# Designing a minibinder for a YokE-like PH domain

How can a small protein cover a surface where oily side chains lie among polar and charged ones? That is the problem posed by the YokE-like PH domain-containing protein of Staphylococcus aureus, here paired with a 70-residue minibinder. All structures and binding effects below are computed, so experiments might show otherwise.

Target sequence: MLGIIEYQVQGKNEFEGAFIATNERLIMNVDMNGQFYYRSISYNEIEKIDYDGQTIMFKFNIGNVPMHDIKSDNVEMFVEYVKQHMIV

Starting binder: MKFIFNGYTVTFVEDEDGDEYLVVRDEDGKIVLRLNLRTGIREEFDEDFSTNENLSTVSQIYFTFMRARQ

Predicted complex (target, then binder):
């Protein structure tokens, strides 16, 4: 799942990034000014995920992360997969 | 296209239905990860492969490949 991720990091708020959904966790990789930032995100860190047809809103325990300008197909399938794994 | 890291081989394949995958195989040819490129969902995996180091490398390969196709 490829798109633009809005991060509240030092003056620049939008970075290109990718998500991979697994049965155990969400994997994120973000291009922060030519440096790739990897994060493994447990499903229990995700309070809510919403999709309005353009933007995925990830609501984490520590803050919200919108993803927009999504370049991947089947966005609803990705979102549904994540929601199913948030339910224990 | 083919990438190699830590003895694993990464290939990109298309099935008969037109679905595209990133496939990682070990030195014996066993699939240790299969990722659907269109959804970003991991469909097949080996637990011993699924370390943070390996997934960091795979996610960077996935991201770089998908970005280059835009």
């Amino acid at each position: 799942m490829l798109g633009i991720i809005e991060y509240q990091v030092q003056g620049k708020n939008e970075f290109e990034g990718a998500f991979i959904a697994t049965n155990e966790r969400l994997i994120m990789n973000v291009d922060m000014n030519g440096q790739f930032y990897y994060r493994s995100i447990s499903y229990n860190e995700i309070e809510k995920i919403d999709y309005d047809g353009q933007t995925i809103m990830f609501k984490f325990n520590i803050g919200n992360v919108p993803m927009h300008d999504i370049k991947s197909d089947n966005v609803e399938m990705f979102v549904e997969y994540v929601k199913q794994h948030m339910i224990v | 296209m083919k990438f190699i890291f830590n003895g694993y081989t990464v290939t990109f394949v298309e099935d008969e239905d037109g679905d595209e995958y990133l496939v990682v195989r070990d030195e014996d040819g066993k699939i240790v990860l299969r990722l659907n490129l269109r959804t970003g969902i991991r469909e097949e995996f080996d637990e011993d492969f699924s370390t943070n180091e390996n997934l960091s490398t795979v996610s960077q390969i996935y991201f770089t490949f998908m970005r280059a196709r835009q």

Each mutant is compared with the parent sequence, the best design so far. Substitutions are always in the binder and carry forward only where stated.

## Phe63Tyr

Problem: Phe63, on the binder's helix, lies across target strands, touching Leu2, Glu16 through Ala18, Asn29 through Asp31, and Phe36. What does adding a hydroxyl do?

Solution: Predicted binding is much weaker. Tyrosine hydrogen-bonds to target Glu16 and Asp31 but leaves Ala18, Asn29 and Val30. The new bonds probably cannot repay the lost packing.

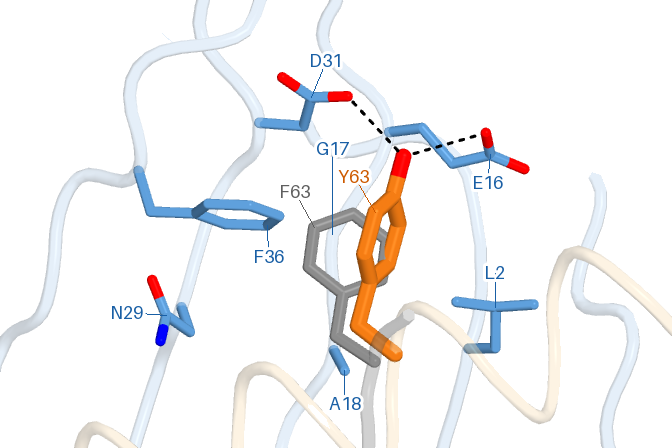
Phe63Tyr near target Glu16, Asp31 and Phe36, with the old side chain gray, the new orange and target residues blue. In every panel, a dashed line is a polar contact in that particular model; the text follows the consensus of the predictions, so the two can differ.

## Asn52Glu, Gln60Lys and Phe63Asn

Problem: Along the helix, Asn52 hydrogen-bonds to target Tyr38, Gln60 touches target Phe36, and Phe63 covers its broad patch. What if all three change?

Solution: The combination is predicted to be severely damaging. No reliable bound arrangement emerges, so contacts cannot explain why.

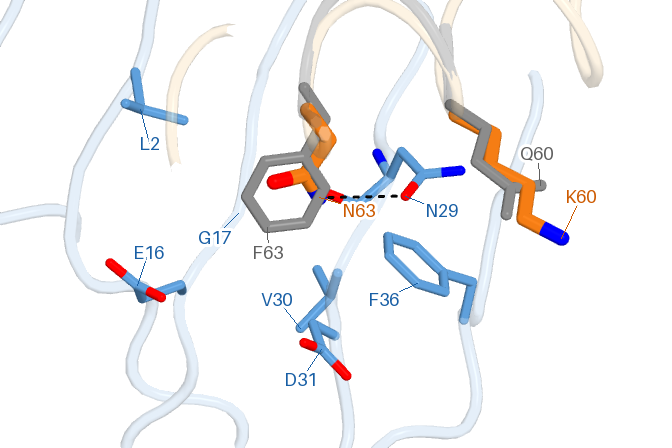
Phe63Asn and Gln60Lys beside target Asn29 and Phe36.

## Asn52Asp

Problem: Asn52 both rests against and hydrogen-bonds to target Tyr38. How does a similarly sized acid fare?

Solution: Predicted affinity is higher, and Asn52Asp joins the parent sequence. Aspartate keeps those contacts and adds a salt bridge to target Arg25, the likely source of the gain.

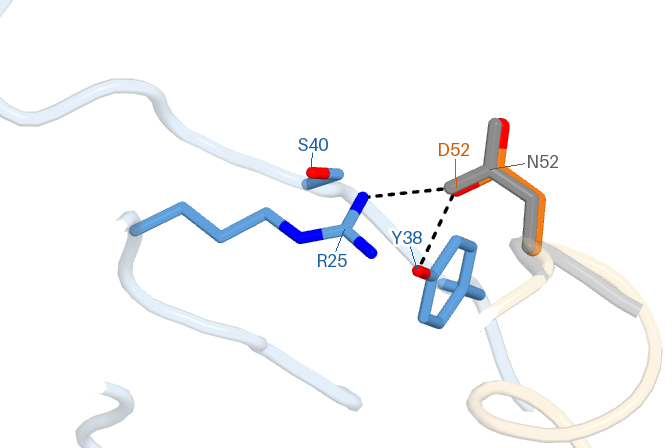
Asn52Asp with target Arg25, Tyr38 and Ser40.

## Phe45Leu

Problem: Phe45, on a binder strand, meets target Asn23. What happens with leucine?

Solution: The substitution is predicted to destabilize the complex. Leucine touches target Thr22 instead. In this parent sequence, the broad ring may cover the target loop better.

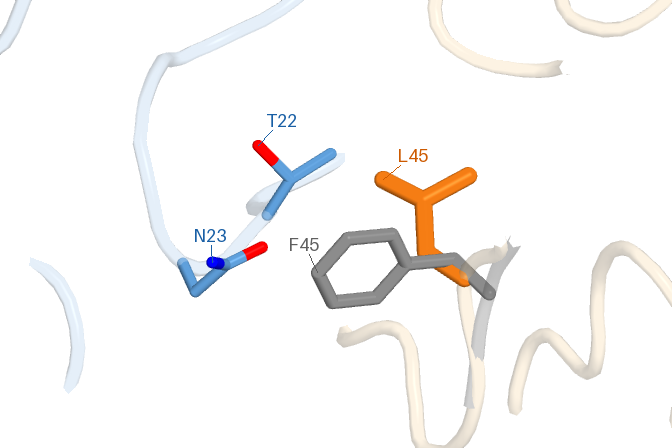
Phe45Leu beside target Thr22 and Asn23.

## Arg67Lys

Problem: Helical Arg67 forms salt bridges with target Glu16 and Asp31. Does the kind of positive group matter?

Solution: Predicted binding is essentially unchanged, and the parent sequence stays. Lysine pairs only with Glu16, suggesting that the Asp31 bridge is dispensable.

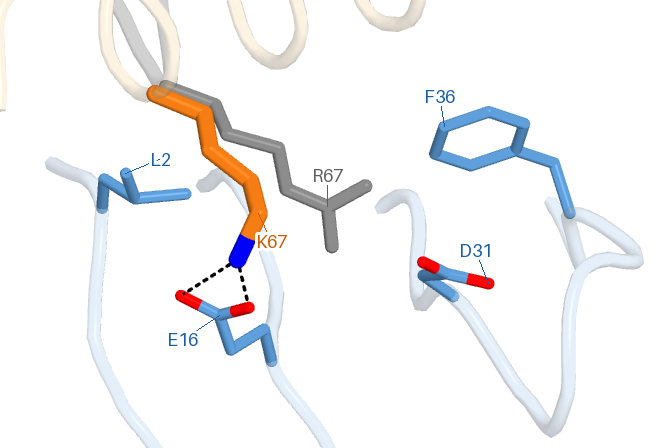
Arg67Lys near target Glu16 and Asp31.

## Phe63Asn

Problem: Phe63 spans the patch around target Gly17 and Phe36. What does asparagine do on its own?

Solution: Predicted affinity is lower. Asparagine hydrogen-bonds to target Asn29 and the Glu16 backbone but loses Leu2, Val30 and Asp31. Again, polar bonds seem a poor exchange for the ring's coverage.

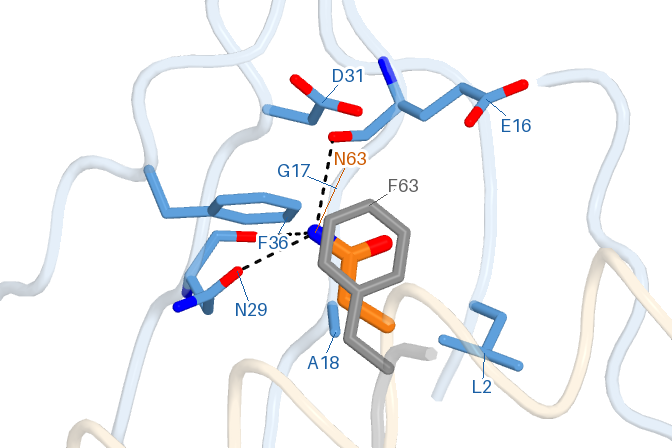
Phe63Asn among target Glu16, Asn29 and Phe36.

## Thr39Phe, Asp52His and Ser59Phe

Problem: Loop residue Thr39 touches target Asn74 and Met77. On the helix, Asp52 engages target Arg25 and Tyr38, while Ser59 hydrogen-bonds to target Asn29. What if each becomes aromatic?

Solution: Predicted binding is far weaker, and the binder's placement is uncertain. Lost charge pairing or crowding could be responsible, but the substitutions cannot be judged separately.

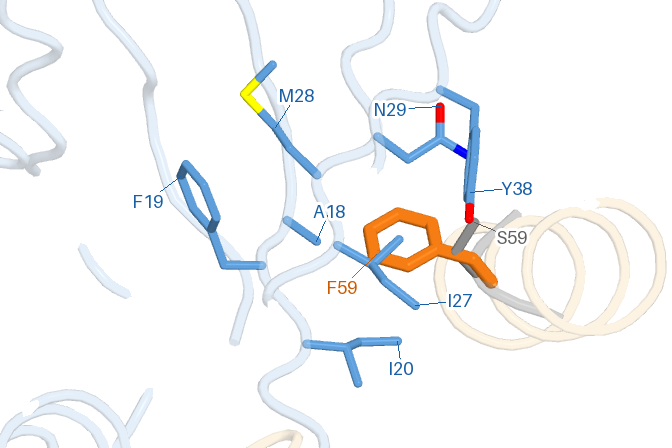
Ser59Phe near target Ile20, Ile27 and Asn29.

## Leu35Phe

Problem: Leu35, on a binder strand, sits against target Ile20. How does a larger hydrophobic group fare?

Solution: It is predicted to destabilize the complex greatly. Phenylalanine still touches Ile20, so the contacts leave this unexplained, though a rigid ring may fit poorly.

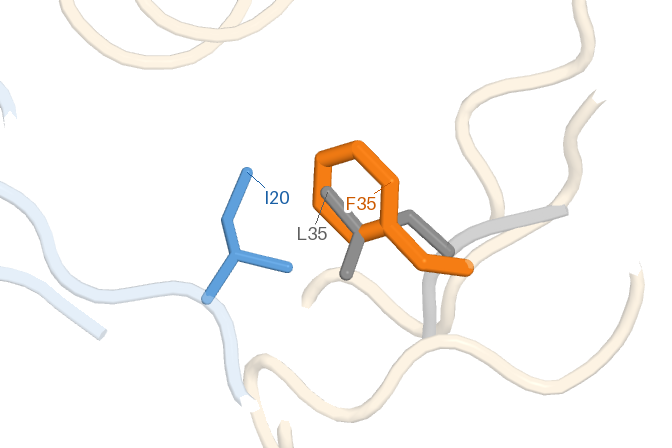
Leu35Phe beside target Ile20.

## Thr39Trp

Problem: Thr39 lies against target Asn74 and Met77. What does tryptophan do in this loop?

Solution: Predicted affinity is lower. Tryptophan keeps both partners, leaving no clear cause; its bulk may be awkward here.

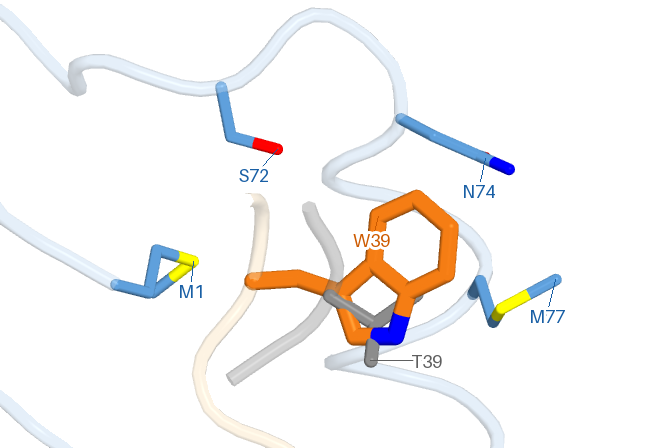
Thr39Trp with target Asn74 and Met77.

## Arg38Glu, Arg42Val and Phe45Leu

Problem: In the binder's loop, Arg38 grazes target Ser72 through Asn74, while Arg42 touches target Thr22 and hydrogen-bonds to Ala21 and Asn23. Binder Phe45 also meets Asn23. How do these substitutions combine?

Solution: Together they are predicted to be advantageous, and all enter the parent sequence. Glu38 makes a backbone hydrogen bond with target Ser72. Val42 keeps the backbone pairing with Ala21 and, like Leu45, nestles against Thr22. Binder Ser50 gains hydrogen bonds to target Glu24 and Arg25. Since Phe45Leu alone is predicted to be damaging, its companions probably either outweigh or accommodate it.

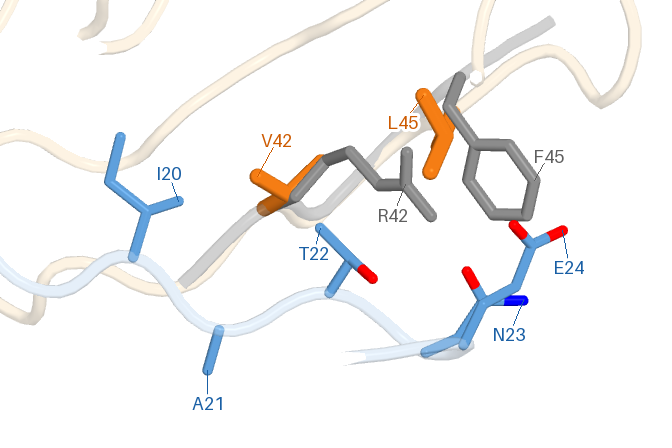
Arg42Val and Phe45Leu along target Ala21, Thr22 and Asn23.

## Ile41Val, Asp52Tyr and Gln60Ala

Problem: Loop residue Ile41 touches target Met77, Phe78 and Tyr81, Asp52 pairs with target Arg25, and Gln60 meets target Phe36. What follows from replacing them?

Solution: Predicted binding is weaker. Valine reaches only Tyr81, tyrosine lies along target Tyr38 through Ser40 without the salt bridge, and alanine retains Phe36. Reduced loop packing and lost charge pairing may both contribute.

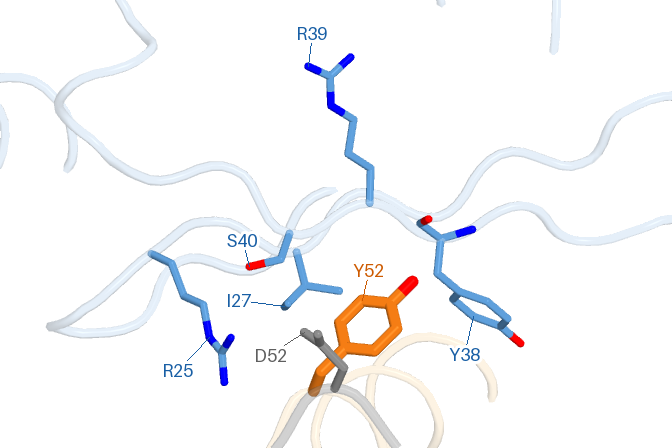
Asp52Tyr near target Arg25, Tyr38 and Ser40.

## Ile41Arg

Problem: Ile41 leans on the target helix bearing Met77, Phe78 and Tyr81. How does a long, charged side chain compare?

Solution: Arginine is predicted to be damaging. It keeps only Tyr81, and binder Thr39 loses Met77. This oily patch probably prefers a nonpolar partner.

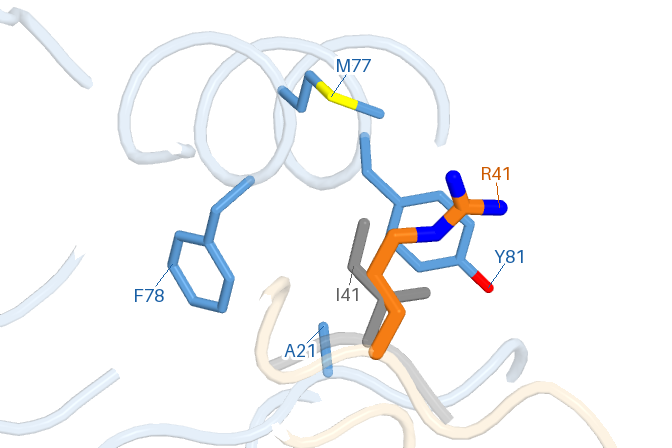
Ile41Arg with target Met77, Phe78 and Tyr81.

## Leu55Lys

Problem: Helical Leu55 rests on target Ile27 and Tyr38. What does lysine change?

Solution: This mutant has lower predicted affinity. Lysine keeps both contacts but brings positive charge near target Arg25, which loses its bonds to binder Ser50 and Asp52. Repulsion likely disrupts that network.

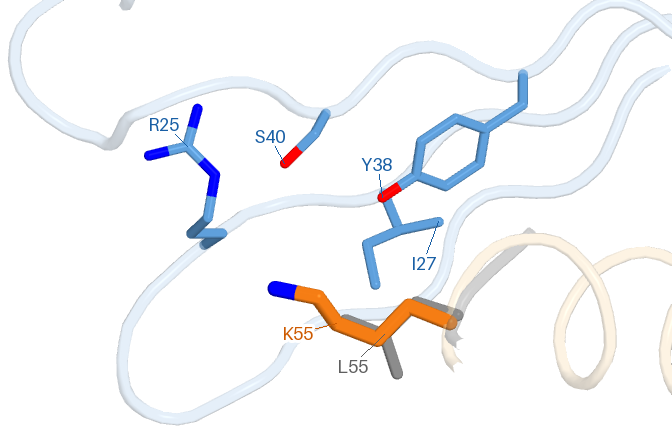
Leu55Lys beside target Arg25, Ile27 and Tyr38.

## Glu47Asp

Problem: Loop residue Glu47 only brushes target Glu24. Does shortening it matter?

Solution: The substitution is predicted to be tolerated, without gain, and is not kept. Aspartate sits near the like-charged Glu24, apparently at little cost in this peripheral spot.

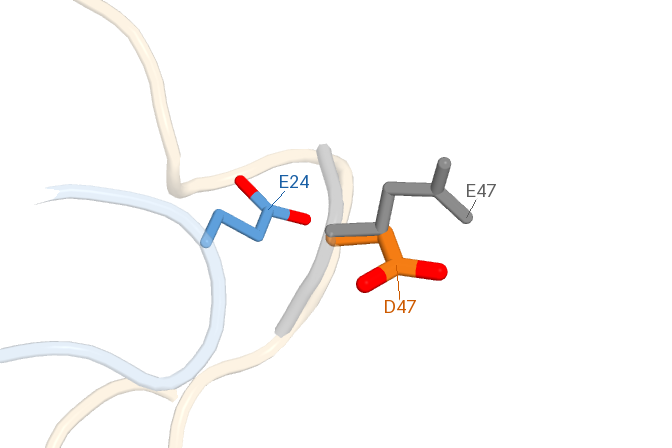
Glu47Asp near target Glu24.

## Glu47Tyr, Phe63Leu and Met66Arg

Problem: Glu47 skims target Glu24 and helical Met66 skims target Leu2, whereas Phe63 packs extensively. What is the joint effect of changing them?

Solution: The set is predicted to destabilize the complex. Tyrosine finds no lasting partner, and leucine loses target Leu2, Ala18 and Asn29. Arginine forms a salt bridge with target Glu16 but approaches positive Lys71. Lost packing and repulsion may outweigh the bridge.

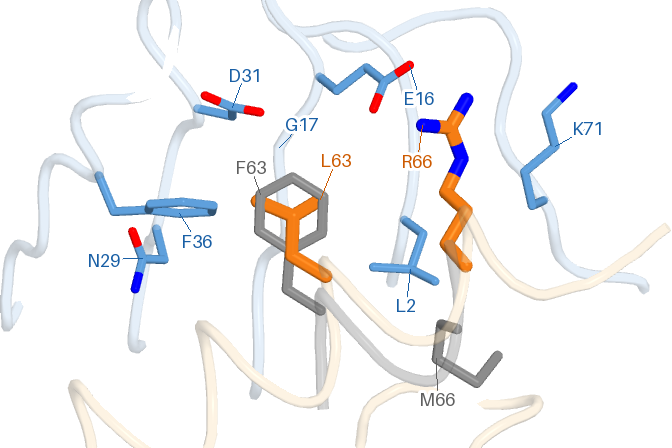
Phe63Leu and Met66Arg among target Leu2, Glu16 and Lys71.

## Thr39Ser, Gly40Ala and Thr57Val

Problem: Thr39 touches target Asn74 and Met77, neighbouring Gly40 pairs with the target Ala21 backbone, and helical Thr57 has no consistent contact. What do small changes here do?

Solution: Predicted affinity is about the same, so the parent sequence stands. Serine loses Asn74, alanine keeps the backbone bond and adds target Met1 and Phe78, and valine stays uninvolved. Gains and losses may cancel.

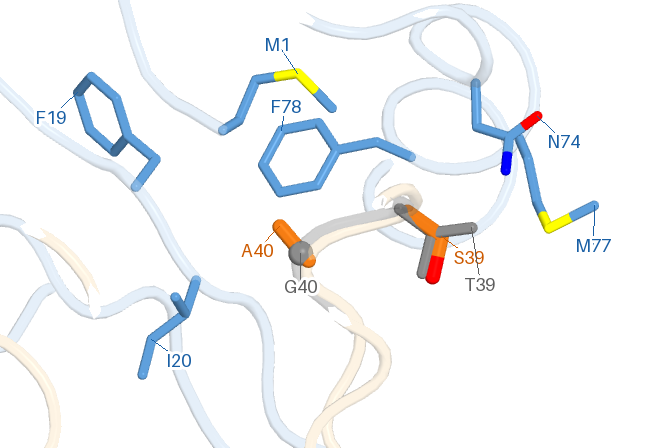
Gly40Ala and Thr39Ser near target Met1, Met77 and Phe78.

## Ile41Arg, Gln60Arg and Phe63Trp

Problem: Ile41 meets the target's oily helix, while Gln60 and Phe63 share target Phe36. What if all three grow?

Solution: Predicted binding is much weaker. Arg41 holds only target Tyr81, Arg60 keeps Phe36, and Trp63 loses target Asn29 and Val30. Ile41Arg alone costs less, suggesting that one or both companions add to the penalty.

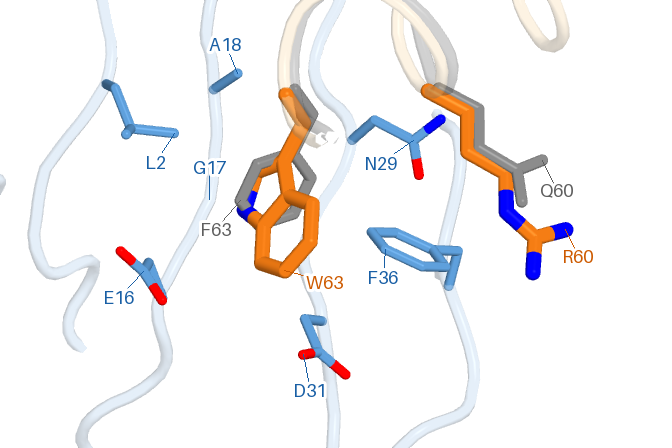
Phe63Trp and Gln60Arg beside target Asn29, Asp31 and Phe36.

## What does this target want from a binder?

The best design carries Arg38Glu, Arg42Val, Phe45Leu and Asn52Asp. Its interface is modelled with confidence, and its predicted binding is far stronger than the starting binder's.

Best sequence: MKFIFNGYTVTFVEDEDGDEYLVVRDEDGKIVLRLNLETGIVEELDEDFSTDENLSTVSQIYFTFMRARQ

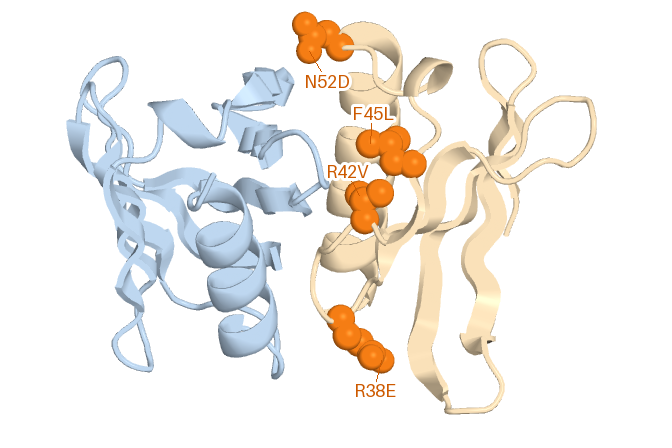
The whole complex, with the target pale blue, the binder pale orange and side chains differing from the start as orange spheres.

On the binder's helix, the predictions favor phenylalanine at 63 for broad packing, nonpolar leucine at 55, and aspartate at 52 opposite target Arg25. Either arginine or lysine at 67 can pair with target Glu16.

Elsewhere they favor branched hydrophobic side chains: Leu35 against target Ile20, and Ile41 against the target helix. Binder positions 40 and 42 supply backbone bonds to target Ala21, while Glu38, Val42 and Leu45 are supported only as a set. Conservative changes at 47, or at 39, 40 and 57 together, appear tolerated.

The predictions argue against bulky rings at binder positions 35 and 39, positive charge at 41 and 55, and trading Phe63's packing for hydrogen bonds.